# Reading a nanobody interface, substitution by substitution

The starting design is a 122-residue nanobody set against a Dam-replacing protein HTH domain-containing protein from Eubacteriales, possibly just one domain of it.

Target sequence: MSTLNRNTWIEDVFDCLIKIEGAIFSLDDVYQFETHLSKLHPNNRNVKAKIRQQLQFLRDDGKLEFVNDYGTYRKLF

Starting nanobody: QVQLVESGGGLVQAGGSLRLSCAASGRTDRIIVMGWFRQAPGKERDIVAAIPVRSGSTYYADSVKGRFTISRDNAKNTVYLQMNSLKPEDTAVYYCNAILLGASGNSVSDSWGQGTQVTVSS

Predicted complex (target, then binder):
């Protein structure tokens, strides 16, 4: 039961980013994990929107920066 | 909060090996990733290796693949970096890092160790 409270979107998205090669990545690179993330969060009805939200949270927390407003990011970790 | 204490650094000849340890204490239940970074004089701090605590799917910088191995002992909340075939360019201060999940699940933060010097002589 406690694992349900731990299985958060930001942790799952961050784990995906660790697997992406290179410091620069695109939104499409992260979308390659859509099926994986959907299985982890079966009640979510818009996985792509949730991914974008988590990338914003990670930017706010200093883990990445937006290279542009059109889906290009730089890892700061 | 989380405290990180590194050990195992030192001076070693090229081709040698070292094993770094990082013991985590405090609120370790919030840790989602542990890893190692390094900073050589005049350079930015760079990732060396990382291990997510849930998946265990290790990540390595290209410069250390095949030579370094990250591992984690869950019972001790300790991460290790086994460094083999050391080169002079591996000379740096090595930092343990933990990434912590915020209470609401909408944020992450870092905890850093104090660093341990690794010097590889030719």
């Amino acid at each position: 039961m406690s694992t349900l409270n731990r299985n958060t979107w930001i942790e799952d998205v961050f784990d995906c980013l660790i697997k992406i090669e290179g410091a620069i990545f695109s939104l499409d690179d992260v979308y390659q994990f859509e099926t994986h993330l959907s299985k982890l969060h079966p009640n979510n009805r818009n996985v792509k929107a949730k991914i974008r939200q988590q990338l914003q949270f990670l930017r706010d927390d200093g883990k990445l920066e937006f290279v542009n407003d059109y889906g290009t990011y730089r890892k700061l970790f | 909060q989380v405290q990180l204490v590194e050990s195992g650094g030192g001076l070693v000849q090229a081709g040698g090996s070292l094993r770094l340890s990082c013991a985590a204490s405090g609120r370790t239940d919030r840790i989602i990733v542990m890893g190692w970074f390094r900073q050589a004089p005049g350079k930015e701090r760079d990732i060396v290796a990382a291990i997510p605590v849930r998946s265990g799917s290790t990540y390595y910088a290209d410069s250390v693949k095949g030579r370094f191995t990250i591992s984690r002992d869950n019972a001790k909340n300790t991460v290790y970096l086994q460094m083999n075939s050391l080169k002079p360019e591996d000379t740096a201060v090595y930092y343990c890092n933990a990434i912590l999940l915020g209470a609401s699940g909408n944020s992450v933060s870092d905890s850093w160790g104090q660093g341990t010097q690794v010097t590889v002589s030719s």

Residues are numbered sequentially along each chain, not by an antibody scheme. Every structure and effect here is computed, by comparing predicted interfaces, and none is measured.

The binder's CDR1 makes backbone hydrogen bonds to target Arg6 and lies against the helix bearing Glu11, Phe14 and Ile18. In CDR2, Arg54 forms a salt bridge with target Asp12. CDR3 reaches target Ile10, Phe14, Phe57, Asp61 and Lys63, while the framework meets target Phe77 and Glu21.

## 1. V108F

If V108F is made, binding is predicted to be far poorer. Binder Val108, in CDR3, sits against target Ile10, Asp61 and Lys63, with a backbone hydrogen bond to Asp61. With phenylalanine, the binder finds no reliable placement, perhaps because the ring is too large for this niche.

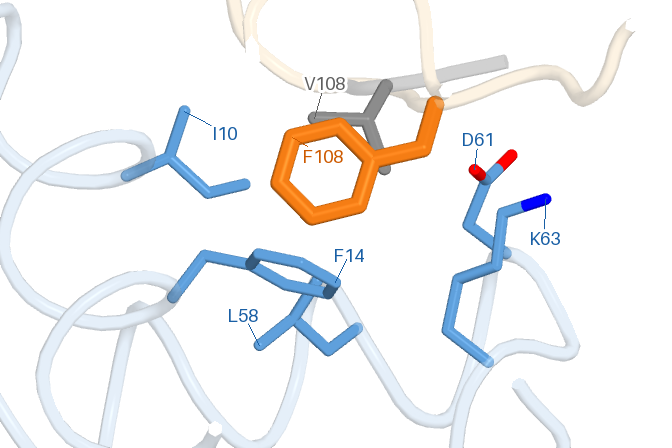
V108F near target Ile10, Asp61 and Lys63, with the old side chain gray, the new one orange and target residues blue. Throughout, dashed lines are the polar contacts of just the one model drawn; a bond that most other predictions lack is treated as absent in the text.

## 2. V53I

The binder receives V53I, and predicted binding is about the same. Neither valine nor the longer isoleucine keeps a steady hold on the target from this CDR2 position, so the extra carbon seems to matter little. Valine stays.

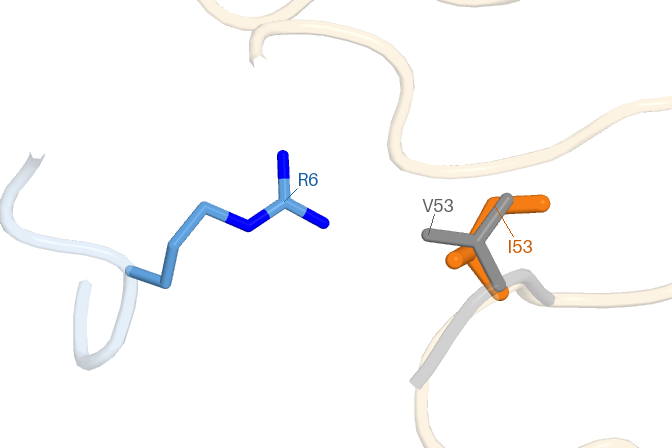
V53I beside target Arg6.

## 3. I32H and V108E

For the binder carrying I32H and V108E, predicted association is strongly disfavored relative to the starting design. Binder Ile32, in CDR1, normally rests on target Glu11, but this variant cannot be docked with confidence. Glutamate at 108 would bring negative charge near target Asp61, though either substitution could be responsible.

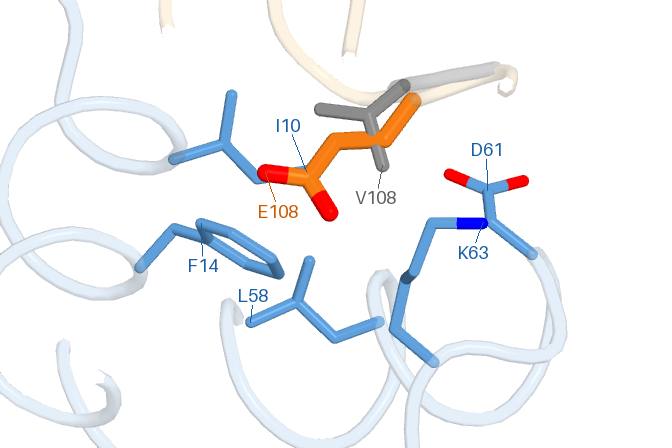
V108E near target Ile10, Asp61 and Lys63, with the variant laid onto the earlier design's pose.

## 4. S107A

Built into the starting design, S107A loosens predicted binding. Binder Ser107, in CDR3, only grazes target Ile10 and Asp61, yet without its hydroxyl the placement becomes uncertain. Such light contacts do not explain the loss; the serine may help shape the loop.

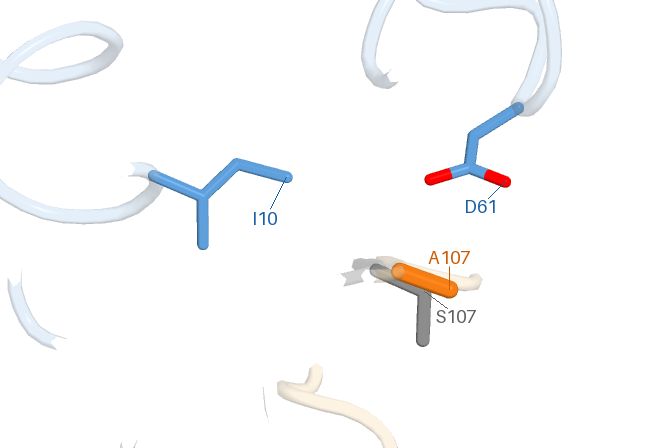
S107A near target Ile10 and Asp61.

## 5. R30L and V108T

Modeled next are R30L and V108T, which together appear to enhance binding. Threonine is about the size of valine, and binder Thr108 keeps the packing on target Ile10 and the backbone bond to Asp61. It adds hydrogen bonds to target Asp61 and Lys63, which suits a niche that is partly nonpolar and partly charged.

In CDR1, Arg30 has no steady partner, whereas Leu30 brushes target Arg6 and removes a positive charge from its vicinity. A like-charge approach between binder Asp62 and target Glu21 also disappears. The credit cannot be divided, and both substitutions are carried forward as the best design so far.

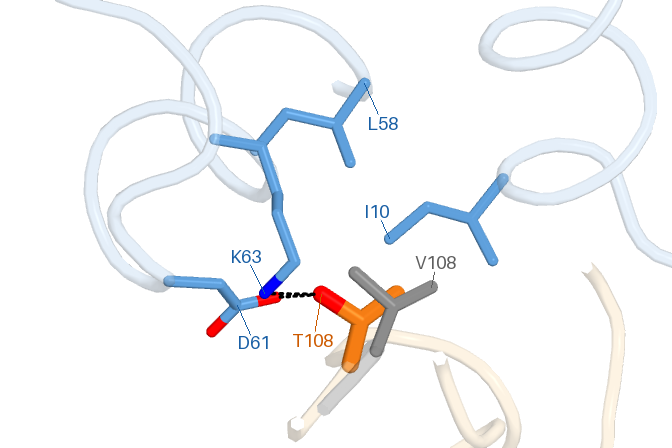
V108T among target Ile10, Leu58, Asp61 and Lys63.

## 6. T108Y

T108Y is predicted to make the binder hold the target far less well. Tyrosine touches more of the target, including Phe14 and Leu58, but the backbone bond to Asp61 and the hydrogen bond to Lys63 are gone. Binder Pro52 also leaves target Asp15, and binder Ile99 leaves target Lys63, although Arg54 gains a salt bridge to target Asp15. As with phenylalanine, a bulky ring probably displaces the loop: more contact need not mean a better fit.

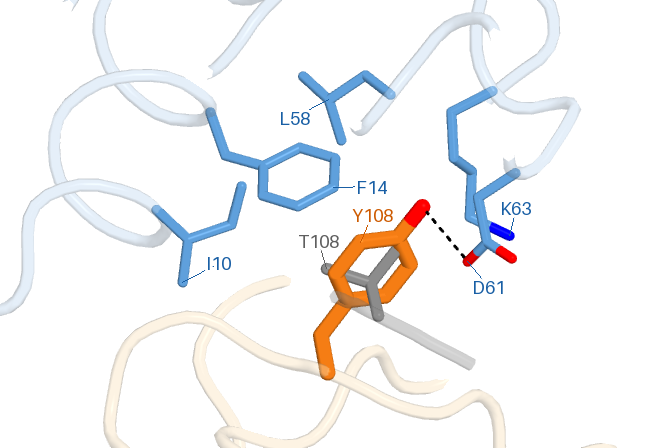
T108Y among target Ile10, Phe14, Leu58, Asp61 and Lys63.

## 7. N106Y

If N106Y is made, binding is expected to be poorer. Both asparagine and tyrosine at this CDR3 position lie against target Phe57, so the ring finds no new partner. Meanwhile, binder Arg54 loses its hydrogen bond to the backbone of target Arg6, suggesting a shift that spreads across the interface.

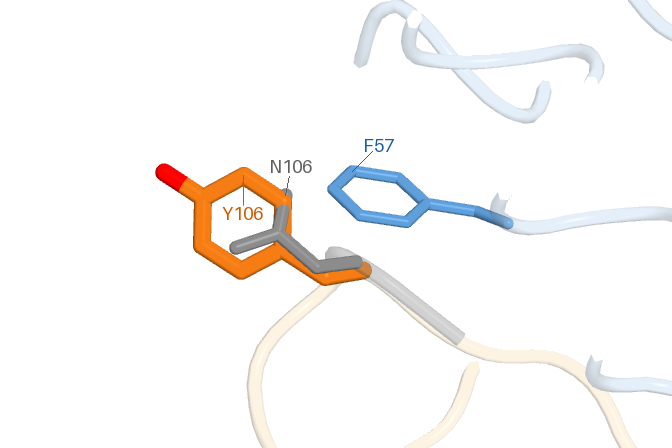
N106Y beside target Phe57.

## 8. R54Q

The substitution is R54Q, and the predicted outcome is a steep decline. Binder Arg54 forms salt bridges with target Glu11 and Asp12 and bonds to the backbone of target Arg6, despite their like charges. Neutral glutamine merely rests on target Asn7, and binder Asp29 and Ile31 lose their backbone bonds to target Arg6 too. The long, positive side chain seems both to match the acidic helix and to hold CDR1 in place.

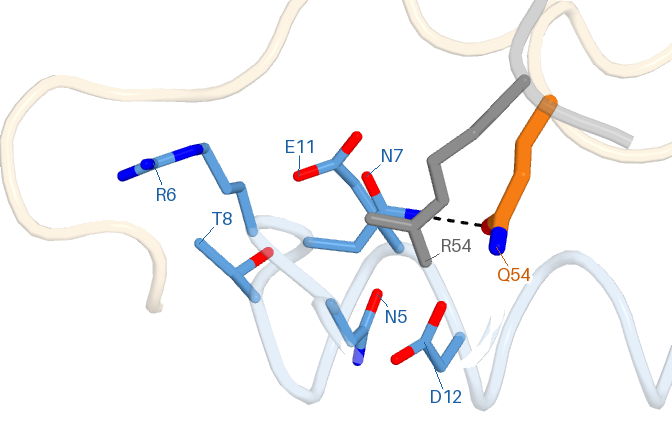
R54Q near target Arg6, Asn7, Glu11 and Asp12.

## 9. L101G

With L101G, predicted association is strongly disfavored relative to the best design so far. Binder Leu101, in CDR3, lies against target Arg6, and the glycine variant has no well-defined position on the target. Removing the side chain and making the backbone more flexible may both contribute.

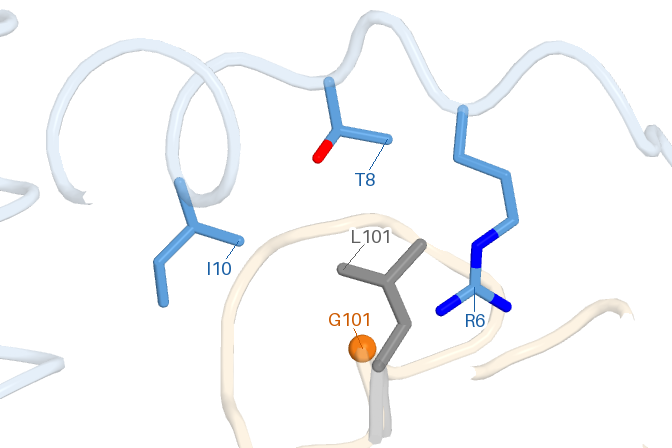
L101G near target Arg6, Thr8 and Ile10.

## 10. D110S

Introduced into the best design so far, D110S tightens predicted binding. At this CDR3 position, a salt bridge to target Lys63 becomes a hydrogen bond. Binder Tyr59 gains packing on target Ile18 and Lys75, while binder Val33 slips off Ile18. Burying a charge is costly, so a small neutral partner may serve the lysine better, though the gain could also come from the shifted packing. Ser110 is carried forward.

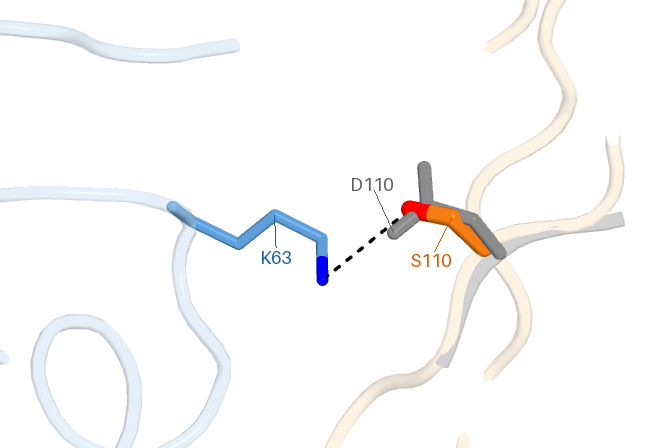
D110S beside target Lys63.

## 11. D29N and S57P

Here D29N and S57P are modeled together, and they appear to impair binding severely. Binder Asp29, in CDR1, has a backbone bond to target Arg6, and Ser57, in CDR2, rests on target Lys19. The variant yields no trustworthy complex. Losing negative charge near the arginine or constraining CDR2 with proline could each be the cause.

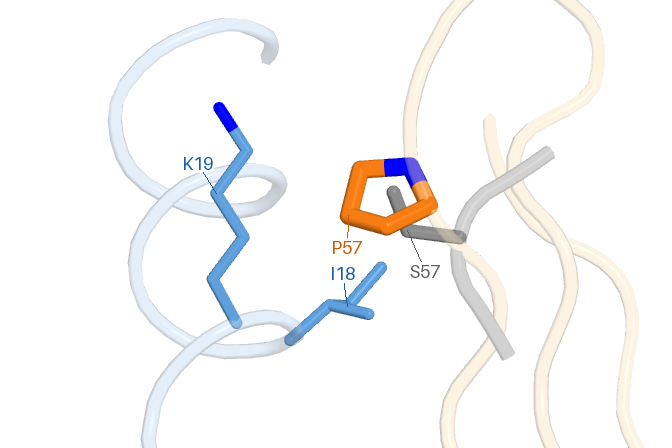
S57P near target Ile18 and Lys19.

## 12. Y59L

Y59L leaves predicted binding about the same. Binder Tyr59, in CDR2, covers target Ile18, Gly22 and Lys75. Leucine reaches only Ile18, but binder Val33 regains that residue too, which may compensate. A ring is apparently not essential here, though tyrosine is retained.

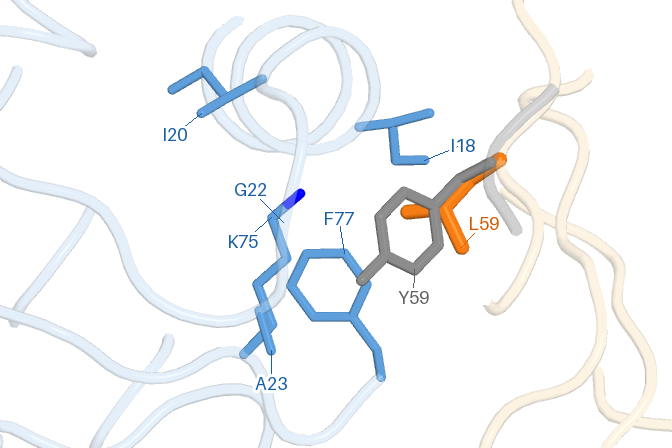
Y59L near target Ile18, Gly22 and Lys75.

## 13. Y59E

If Y59E is made, binding is likely to be far poorer. Like leucine, glutamate touches only target Ile18, and binder Val33 returns there, but now a charge lies against a nonpolar side chain. Binder Asp62 also approaches the like-charged target Glu21, binder Ile31 loses its backbone bond to target Arg6, and binder Ser57 leaves target Lys19. This patch seems to prefer an uncharged partner.

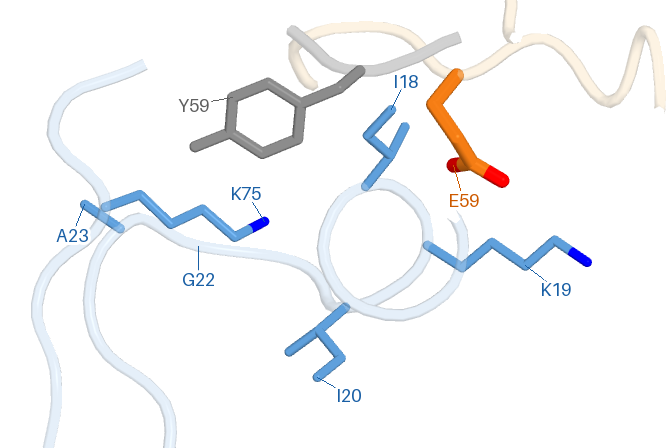
Y59E near target Ile18, Lys19, Gly22 and Lys75.

## 14. Y59F

The change is Y59F, and predicted binding declines. Lacking the hydroxyl, the ring only skims target Ile18, Lys75 and Phe77, although binder Val33 regains Ile18. Since leucine is tolerated, the hydroxyl cannot be indispensable. Snug packing on target Ile18, which both tyrosine and leucine achieve in these comparisons, may be the difference.

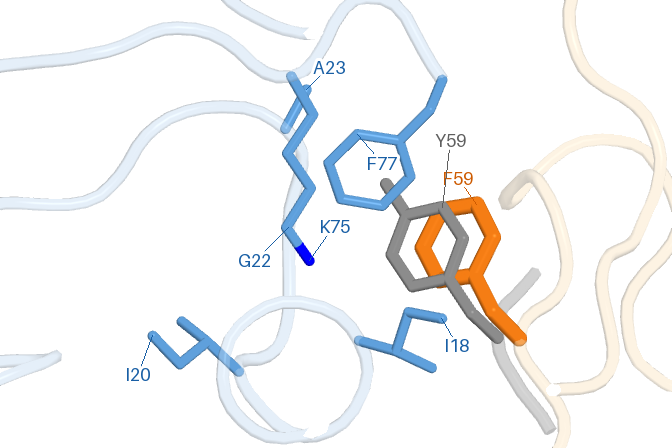
Y59F near target Ile18, Lys75 and Phe77.

## 15. S57E

For the binder carrying S57E, predicted association is less favorable than for the best design so far. Glutamate lies against target Lys19, as serine does, but forms no salt bridge, and binder Tyr59 loses target Lys75. The longer, charged side chain may disturb its neighbors without gaining anything in return.

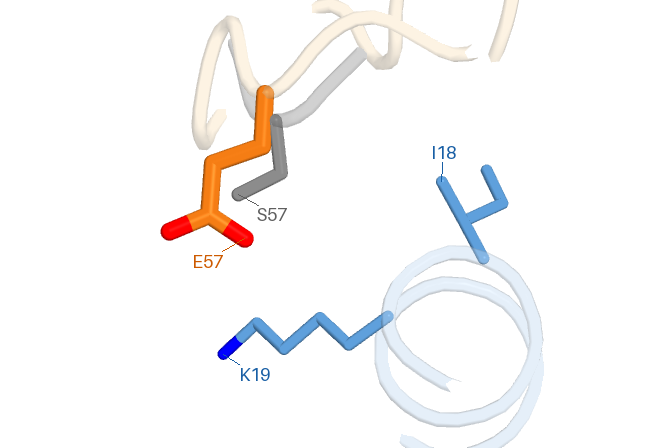
S57E near target Ile18 and Lys19.

## 16. S55D

Introduced into the best design so far, S55D greatly tightens predicted binding. Binder Ser55, in CDR2, has no steady target contact, whereas aspartate forms a salt bridge with target Lys19, despite sitting near target Asp15. Binder Val33 returns to target Ile18 as Tyr59 leaves it, and Ser57 releases target Lys19. Engaging this helix from a previously idle position plausibly explains the gain. Asp55 is carried forward.

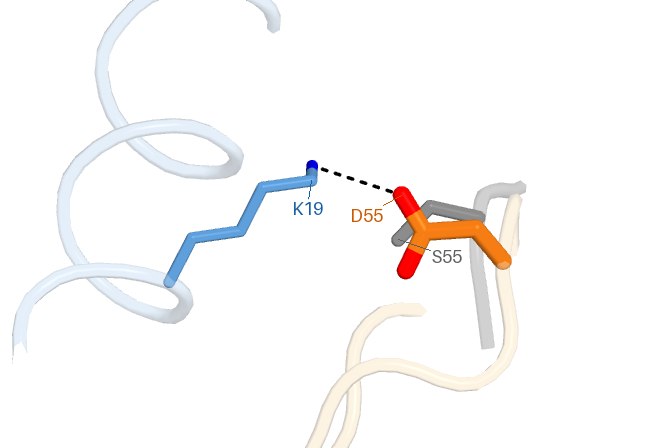
S55D beside target Lys19.

## 17. D55Y

Modeled here is D55Y, which appears to leave binding about the same. Tyrosine gives up the salt bridge to target Lys19, but replaces the like-charge approach to target Asp15 with packing. Binder Ser57 regains target Lys19, and binder Leu101 regains target Arg6. Negative charge is thus apparently only one way to engage this helix. Aspartate stays.

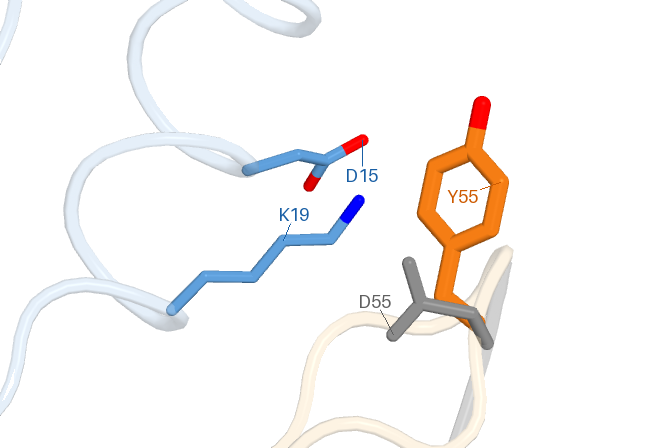
D55Y near target Asp15 and Lys19.

## What this target wants from a binder

The best design overall carries R30L, S55D, V108T and D110S. Its interface is confidently modeled, and its predicted binding is far better than at the start.

Final nanobody: QVQLVESGGGLVQAGGSLRLSCAASGRTDLIIVMGWFRQAPGKERDIVAAIPVRDGSTYYADSVKGRFTISRDNAKNTVYLQMNSLKPEDTAVYYCNAILLGASGNSTSSSWGQGTQVTVSS

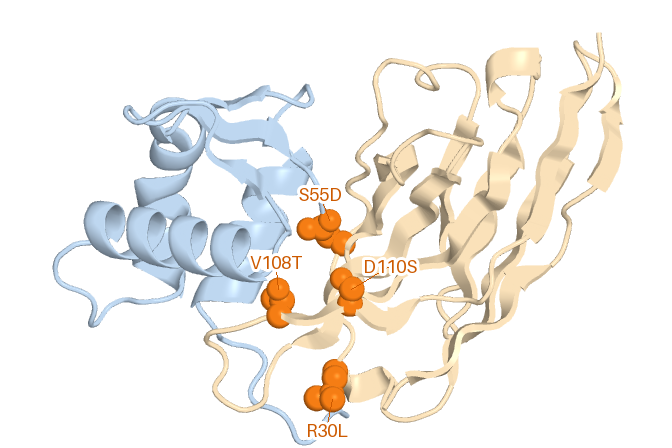
The whole final complex, with the target pale blue, the binder pale orange and side chains that differ from the start as orange spheres.

The predictions favor a long, positive side chain at binder position 54, where arginine ends up pairing with target Glu11, Asp12 and Asp15. Beside it, position 55 does well with aspartate reaching target Lys19 or tyrosine lying on Asp15. In CDR3, they favor a compact, branched residue at 108, against target Ile10 and Asp61, and serine over aspartate at 110, facing target Lys63. Asn106, Ser107 and Leu101 each fare better than the replacement tried, and position 59 accepts tyrosine or leucine.

The final model also rests on CDR1 backbone bonds to target Arg6 and on nonpolar packing: binder Leu30 on target Leu4, Val33 and Ile99 on target Phe14, and Phe37, Ile47 and Ala50 on target Phe77. These contacts were not tested individually.

The predictions argue against aromatic rings at binder position 108, tyrosine at 106, glutamine at 54, glycine at 101, glutamate at 57 or 59, and phenylalanine at 59. The pairs I32H with V108E and D29N with S57P are also disfavored, with the blame within each unresolved.